Client: The target is an ABM domain-containing protein: MIAVIFEVVPYLGERHHYLDLAGKLRAELETIDGFISIERFESLSSRGKILSLSFWRDEAAVKEWRNREAHRAAQKAGRGTVFADYRLRIAHVVRDYGMNERDEAPADSLMVHDGPRTVKPSDD

The starting design is a 79-residue minibinder: QSLEMQLFGVIFALGTADDATAEEYRLMYRALRNIYDGYRAFYDEAVRAGDTERAEELAGALRFVQNLMNDAEEQARRQ

Structure prediction before any mutation:
Amino acid sequence: MIAVIFEVVPYLGERHHYLDLAGKLRAELETIDGFISIERFESLSSRGKILSLSFWRDEAAVKEWRNREAHRAAQKAGRGTVFADYRLRIAHVVRDYGMNERDEAPADSLMVHDGPRTVKPSDD
Amino acid sequence: QSLEMQLFGVIFALGTADDATAEEYRLMYRALRNIYDGYRAFYDEAVRAGDTERAEELAGALRFVQNLMNDAEEQARRQ
């Protein structure tokens, strides 16, 4: 599984526009074989900084996304905005588990199973 | 589409293009040229409006996109 980690600092006044366009992109990404998820976050500590976090099955899926983005970007441009800064990281996901998704959980949880467990409610 | 989303796409494409063909790099170059022309139009508009702060930001964007265009063209020549 591949994580694509994209940090963007738009110039002042452009952040809301960027977030709106990201929603329109999601439907297209869902047609790519190997797309898992994409979500965007606002930084709590660095005002105006946006994180785009996406997960992909493999590098072939990321390459398909690359090719689609290159073709889209070749079309006539729309409204102007500018980035003040960006950073891109591509990472292999070493482990993927959650409260309910336990297959890749650390091995110590595999040795202790004595029956059903009661799960406390989350406040999420 | 907005220019920032198109630029985001090309930065991603260049950053993941370790096996890209010369034709793929030429596609990225054409995309960057369209982005450059869009920013240039807004730069000219900002200058006409006397918006010096906006014009300075767009001049920075034009230099940045030009550097990406030069990189894409160089990569296309290598393969």

How does it sit?

Consultant: Every structure and binding outcome here is a prediction, with no measured affinity behind it. The first of the binder's three helices supplies most of the interface. Its Phe8, Ile11 and Phe12 meet a hydrophobic patch including target Phe6, Trp65 and Phe83. Binder Asp19 and Glu24 form salt bridges with target Arg66, while helices 1 and 2 both touch the target loop from Gln75 to Phe83. This design is our first template.

Client: What does the binder mutation E4Q do? Glu4 hydrogen-bonds to target His17 and rests against Thr81 and Phe83.

Consultant: The modelled interaction gets weaker, and no reliable pose emerges. Glutamine is similar in size but neutral, so the charge may matter.

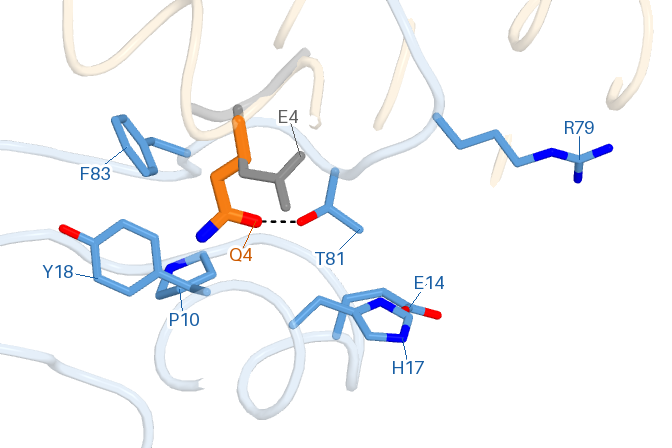
E4Q near target His17, Thr81 and Phe83, with the old side chain gray, the new one orange and target residues blue. The close-ups each come from a single predicted structure, whose polar contacts are dashed; the text follows the consensus of the predictions, so the two can differ.

Client: And S2E, E4N, I11M and E24D? Besides Glu4, this replaces Ser2, which grazes the target, Ile11 on the hydrophobic patch, and Glu24 with its salt bridge.

Consultant: By the model, this variant is less likely to bind. Its placement is uncertain. Shortening binder positions 4 and 24 could put their partners out of reach, but neither change is isolated.

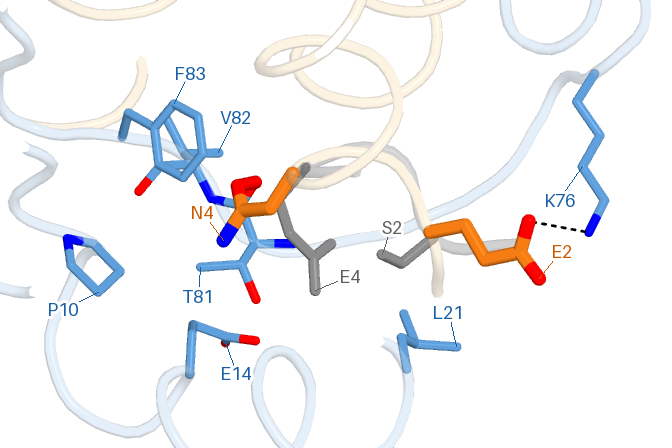
E4N and S2E, with target Leu21, Thr81 and Phe83.

Client: What about S2V alone? Ser2, just before helix 1, only brushes target His17, Leu21 and Arg79.

Consultant: The modelled interaction weakens, with no dependable pose. Those faint contacts don't explain why.

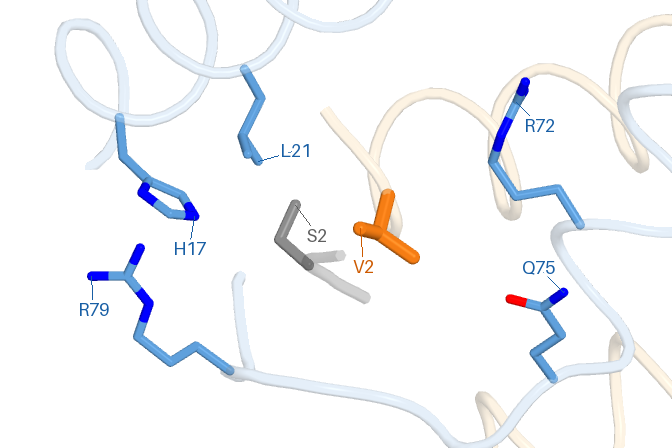
S2V laid onto the earlier design's pose, near target His17, Leu21 and Arg79.

Client: Take M5D, E24Q, A41R and F42L. Met5 touches target Tyr18 and Leu21, Glu24 pairs with target Arg66, Ala41 has no steady partner, and Phe42 meets target Arg79 and Gly80.

Consultant: Binding becomes less likely in the model, which cannot place this variant confidently. Putting a charge against hydrophobic residues and neutralizing a salt bridge are both plausible costs.

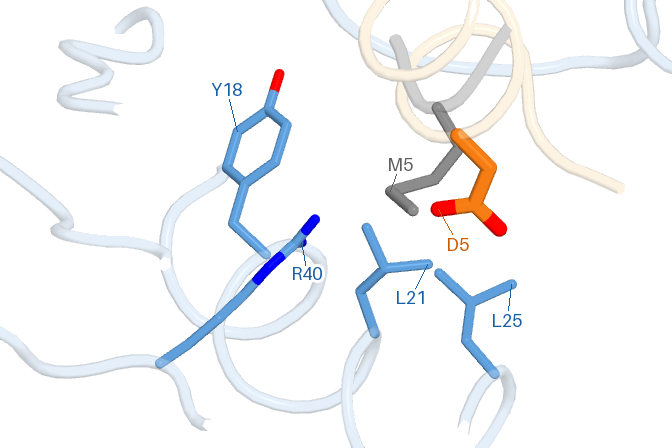
M5D, with target Tyr18, Leu21 and Leu25.

Client: How about L3T, L7M, F8S and D18Q? Leu3 lies against target Arg79 and Gly80, Leu7 against target Phe83, and Phe8 against target Phe6 and Trp65. Asp18 grazes target Arg66.

Consultant: The modelled interaction is about the same, so the template stays. In a shifted pose, Thr3 hardly reaches the target, Met7 and Ser8 touch target Phe83, and Gln18 has no steady partner. Binder Asp19 loses its salt bridges, but new contacts, including a hydrogen bond from binder Glu24 to target Asn67, may compensate.

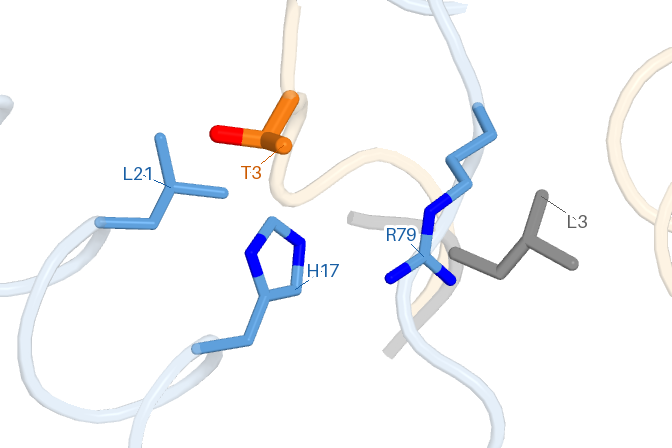
L3T with the old binder laid onto the new pose, near target His17, Leu21 and Arg79.

Client: And M5E alone, replacing the methionine against target Tyr18 and Leu21?

Consultant: That gives a weaker modelled interaction and no settled pose. These nonpolar contacts probably suit methionine better than a carboxylate, which is costly to strip of water.

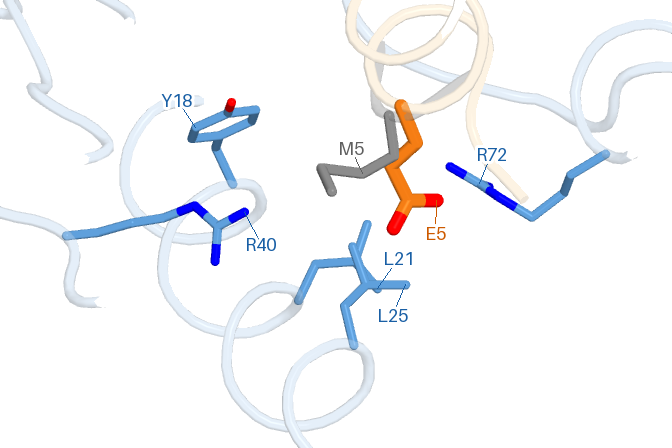
M5E, with target Tyr18, Leu21 and Leu25.

Client: What happens with A20I, L27I, A31G and E57H? Ala20 has no lasting contact. Leu27 and Ala31 lie on the target helix from Ala70 to Ala74, and Glu57 meets target Tyr11.

Consultant: The model makes this variant less likely to bind and leaves its position unresolved. Glycine and beta-branched isoleucine could destabilize helix 2, though the four effects can't be separated.

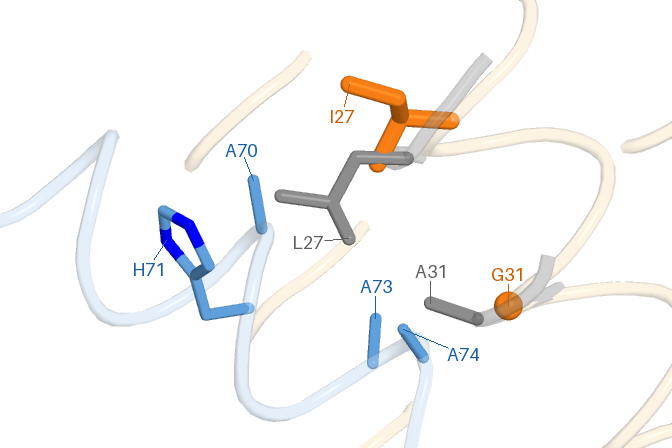
L27I and A31G, with target Ala70, His71, Ala73 and Ala74.

Client: Consider S2T, L3Y, A61V and F64M. Ser2 skims the surface, while Leu3 touches target Arg79 and Gly80 and shares a backbone hydrogen bond with the former. In helix 3, Ala61 meets target Val82 and Phe64 meets target Tyr86.

Consultant: The modelled interaction gets much stronger, and this becomes the template. Thr2 rests on target Leu21 and Arg79. Tyr3 keeps the backbone bond, lies against target Lys76 and Ala77, and hydrogen-bonds to the latter's backbone. Val61 stays on target Val82, while Met64 reaches both target Phe83 and Tyr86. Tyrosine's broad ring and polar tip may suit the loop, but the gain belongs to all four mutations together.

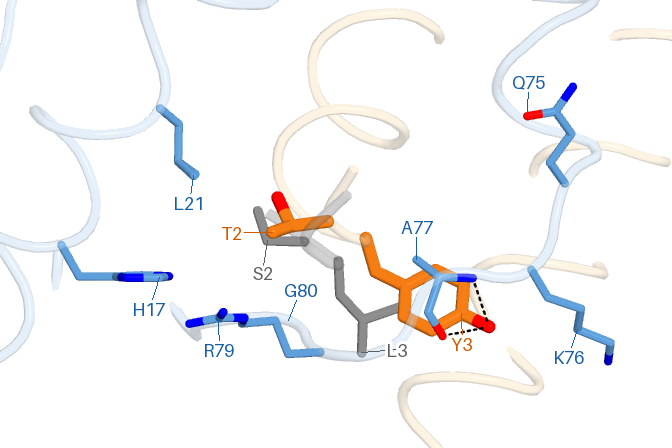
L3Y and S2T, with target Leu21, Lys76, Ala77 and Arg79.

Client: What about Y3R, L27V, E57R and L58F? Tyr3 holds that loop, Leu27 touches target Ala70, and Glu57 and Leu58 meet target Val82, with Glu57 also on target Tyr11.

Consultant: This variant is far less likely to bind, by the model. Arg3 touches only target Ala77, and both hydrogen bonds at that position disappear. The other three positions keep their partners, so the reduced hold on the loop is a reasonable suspect.

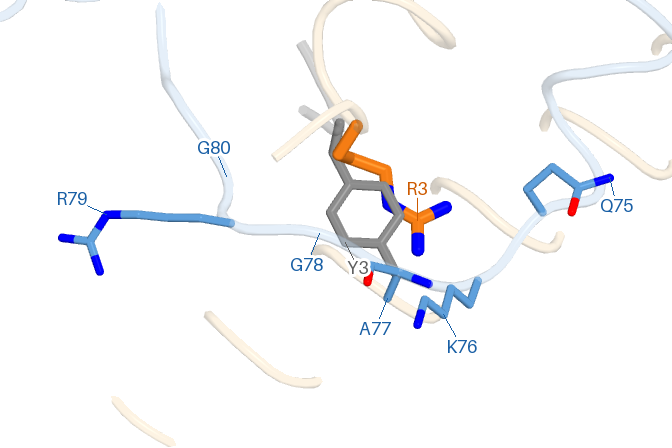
Y3R, with target Lys76, Ala77 and Arg79.

Client: And E4F, F12Y, E24A and N34S? Glu4 now hydrogen-bonds to target Thr81, and Phe12 sits among target Val4, Val62, Trp65 and Arg66. Binder Glu24 has its salt bridge, and Asn34 bonds to the target backbone at Ala73 and Gln75.

Consultant: A much weaker modelled interaction follows, with no trustworthy pose. Three polar anchors change while a hydroxyl enters a mostly hydrophobic site, and any of these could contribute.

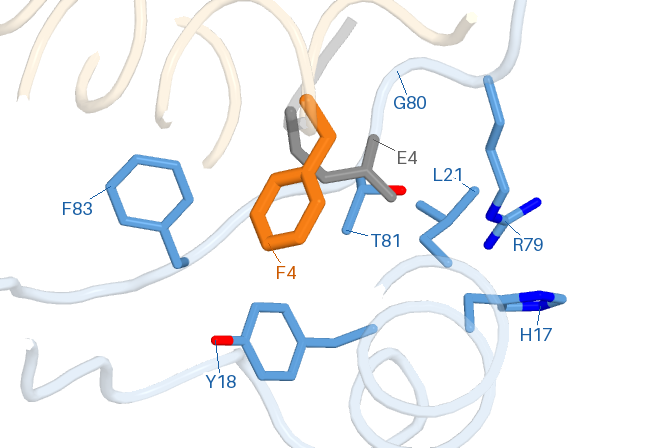
E4F, with target Leu21, Gly80 and Thr81.

Client: Take F12L, T16F, T21S and F42A. Besides Phe12, this changes Thr16 on target Val62 and Ile90, Thr21 with no regular partner, and Phe42 on target Arg79 and Gly80.

Consultant: The modelled interaction gets weaker. The pose moves, leaving Leu12 on target Trp65 and Leu88. Phe16 adds target Glu59, but neither Ser21 nor Ala42 makes steady contact. Losing two aromatic rings may outweigh gaining one.

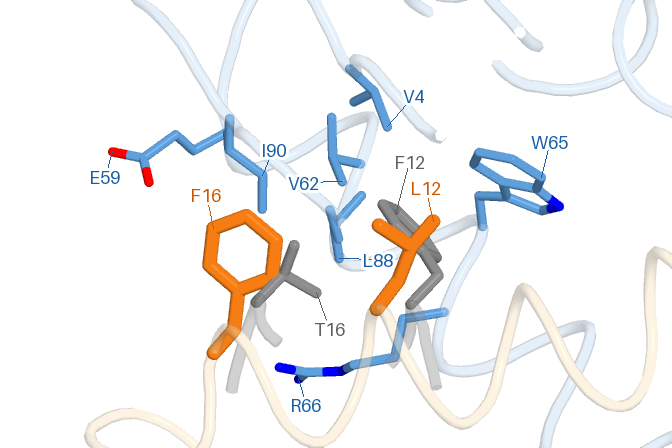
F12L and T16F, with target Glu59, Val62, Trp65, Leu88 and Ile90.

Client: How do M5F, F8E, G9Y and A20Y fare? Met5 touches target Leu21 and Leu25, and Phe8 meets target Phe6, Val8, Tyr18 and Phe83. Binder Gly9 and Ala20 only graze the target.

Consultant: Predicted binding becomes far less likely. The binder shifts, and Phe5 makes only glancing contacts. Glu8 hydrogen-bonds to target Tyr18, and both new tyrosines bond to target Arg66, but binder Tyr3 loses its bond to target Ala77. The new bonds may not repay that displacement or the cost of a charge among aromatic rings.

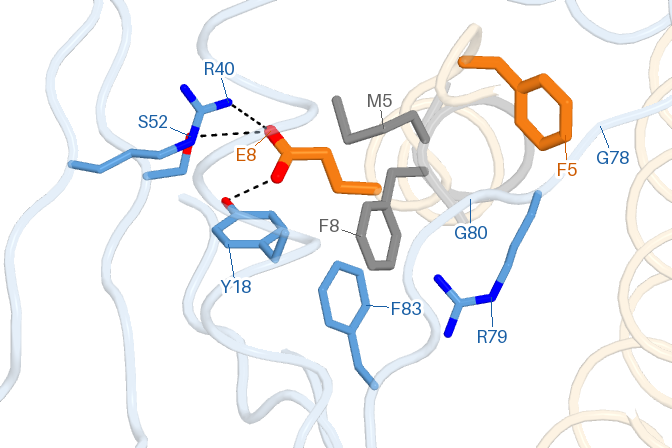
M5F and F8E, with target Tyr18, Arg79 and Phe83.

Client: What does E4Q do on this template? Here Glu4 touches target Leu21 and Gly80 and bonds to both the side chain and backbone of target Thr81.

Consultant: It makes the modelled interaction much weaker. Gln4 keeps the side-chain bond but loses the backbone bond and the other two partners. A carboxylate accepts hydrogen bonds through two oxygens, which an amide may be unable to match here.

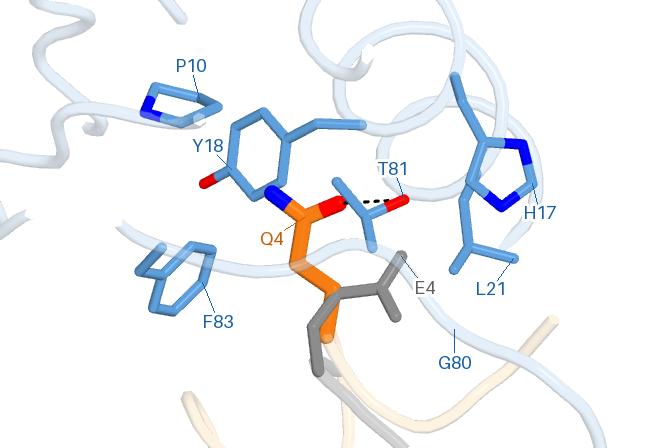
E4Q, with target Leu21, Gly80 and Thr81.

Client: And F12V, D18S, D19Y and L27P? Phe12 occupies its hydrophobic site, Asp18 has no steady partner, Asp19 pairs with target Lys63 and Arg66, and Leu27 touches target Ala70.

Consultant: The model finds this variant much less likely to bind and offers no reliable placement. Valine probably underfills the site, tyrosine cannot form those salt bridges, and proline may disrupt helix 2.

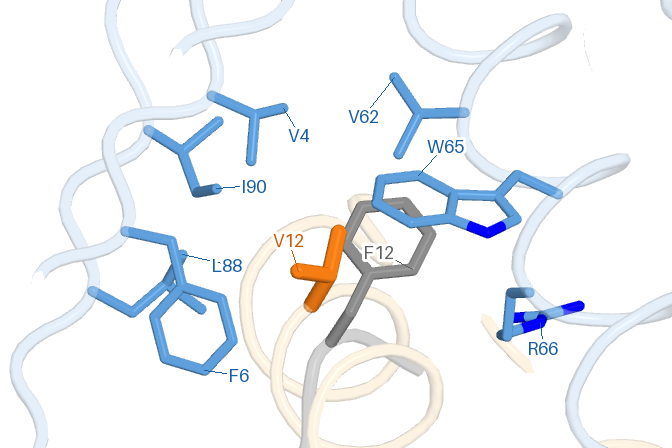
F12V, with target Val4, Val62, Trp65 and Arg66.

Client: What about Y39Q? Tyr39, in helix 2, lies against target Gly80 and Thr81 and bonds to the latter's backbone.

Consultant: The modelled interaction gets stronger, so Y39Q joins the template. Gln39 bonds to the backbone of target Gly80 and touches Thr81 and Val82. Binder Gln1 gains contacts along the same loop, although binder Tyr3 loses its bond to target Ala77 and Glu4 its bonds to target Thr81. A slimmer, flexible polar side chain may let the binder settle better against the loop.

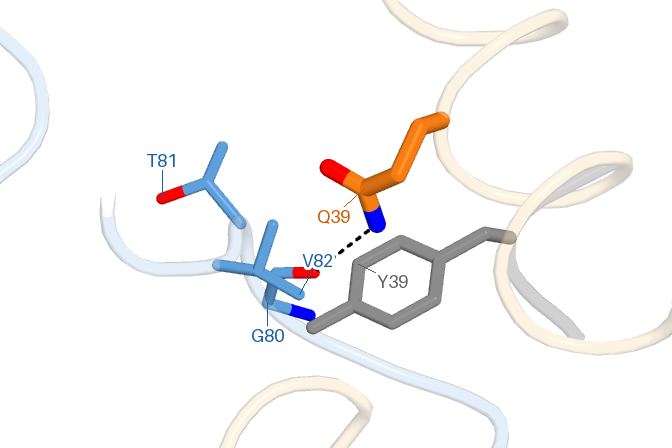
Y39Q, with target Gly80, Thr81 and Val82.

Client: Consider Q1W, M5Y, I11L and N34E. Gln1 hydrogen-bonds to target Arg72, Gln75 and Gly78, and Met5 now meets target Arg72. Ile11 touches target Phe83 and Tyr86, while Asn34 bonds to the backbone of target Ala77.

Consultant: Together they greatly weaken the modelled interaction. Trp1 keeps the backbone bond to target Gly78 but loses the other bonds, and Glu34 only skims the loop. Tyr5 meets target Tyr18 and Leu21, while Leu11 keeps its position's partners. Losing the two amides' hydrogen bonds is a plausible cause.

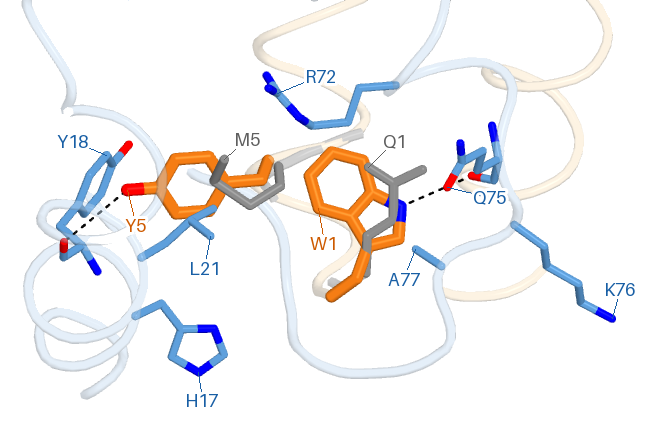
Q1W and M5Y, with target Tyr18, Leu21, Arg72 and Ala77.

Client: And E4Q here, where Glu4 touches target Val82 and Phe83 and bonds to the latter's backbone?

Consultant: By the model, binding is far less likely, and the pose is uncertain. Glutamine falls short on three templates despite glutamate's changing partners, which suggests the carboxylate itself matters.

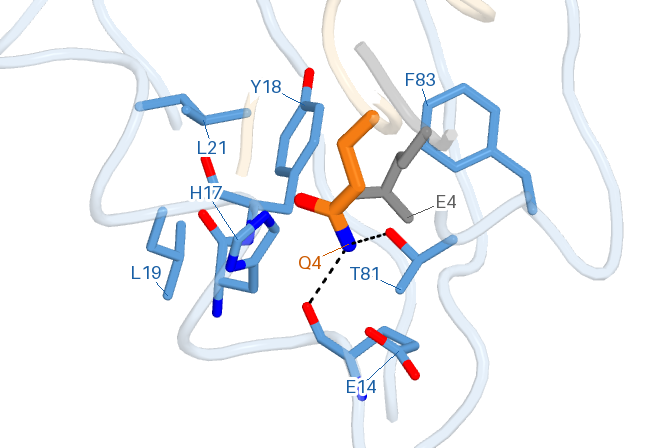
E4Q, with target His17, Thr81 and Phe83.

Client: How about F12Y, M28V, L58M and M64L? Phe12 sits against target Val62, Trp65, Arg66 and Glu69. The other three touch target Ala70, Tyr11 and Tyr86, respectively.

Consultant: The modelled interaction is much weaker, with no clear pose. Every variant replacing Phe12 has fared worse, which hints that its plain ring fits best, but each carried other mutations too.

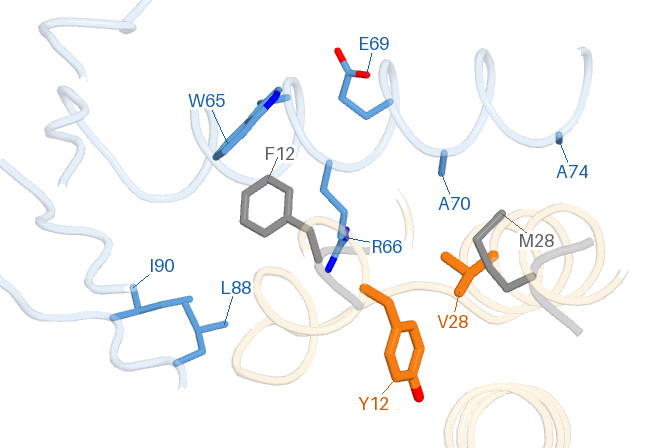
F12Y and M28V, with target Trp65, Arg66, Glu69 and Ala70.

Client: What does M5E do on this template, where Met5 rests against target Arg72?

Consultant: The variant is less likely to bind in the model. Glu5 forms a salt bridge with target Lys24, while binder Phe8 leaves target Trp65 and Glu69 for Leu21. The new charge pair may not make up for methionine's nonpolar packing.

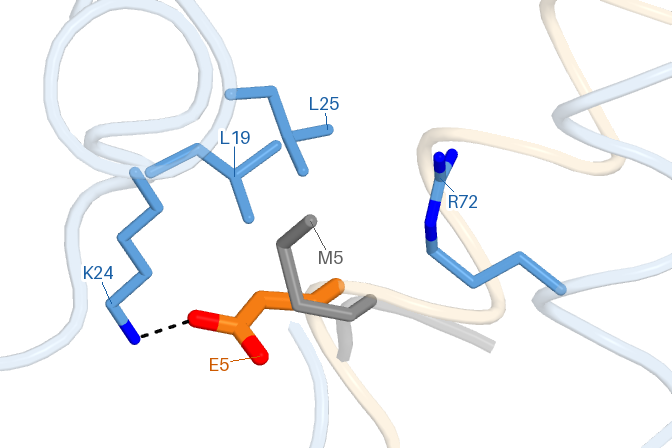
M5E, with target Lys24, Leu25 and Arg72.

Client: Which design comes out best overall?

Consultant: The template carrying S2T, L3Y, Y39Q, A61V and F64M. Its modelled interaction is much stronger than the starting design's, and its interface is confidently predicted.

Its sequence is: QTYEMQLFGVIFALGTADDATAEEYRLMYRALRNIYDGQRAFYDEAVRAGDTERAEELAGVLRMVQNLMNDAEEQARRQ

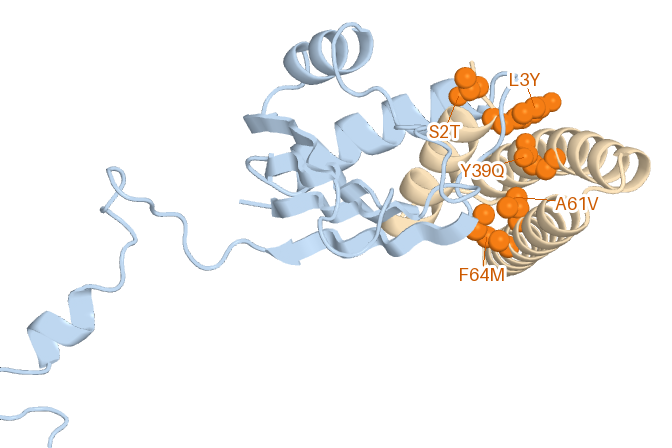
The whole final complex, with the target pale blue, the binder pale orange and side chains that differ from the start as orange spheres.

Client: So what does this target want from a binder?

Consultant: The predictions favor a hydrophobic face on helix 1, with Leu7, Phe8, Ile11 and Phe12 covering target Phe6, Trp65, Phe83 and Tyr86. Position 8 has some latitude, since one variant with serine there held level. Nearby, acidic binder residues 19 and 24 pair with target Lys63 and Arg66.

Along the target loop from Gln75 to Phe83, they favor side chains that can hydrogen-bond to backbone. Single mutations support binder Glu4 and Gln39 most clearly. Support for Gln1, Thr2, Tyr3 and Asn34 comes from combined changes, as does that for nonpolar Val61 and Met64.

They argue against neutralizing Glu4, putting an acid at position 5 or using valine at position 2. With less certainty, they also discourage replacing Phe12, putting arginine at position 3, and introducing glycine or proline into helix 2.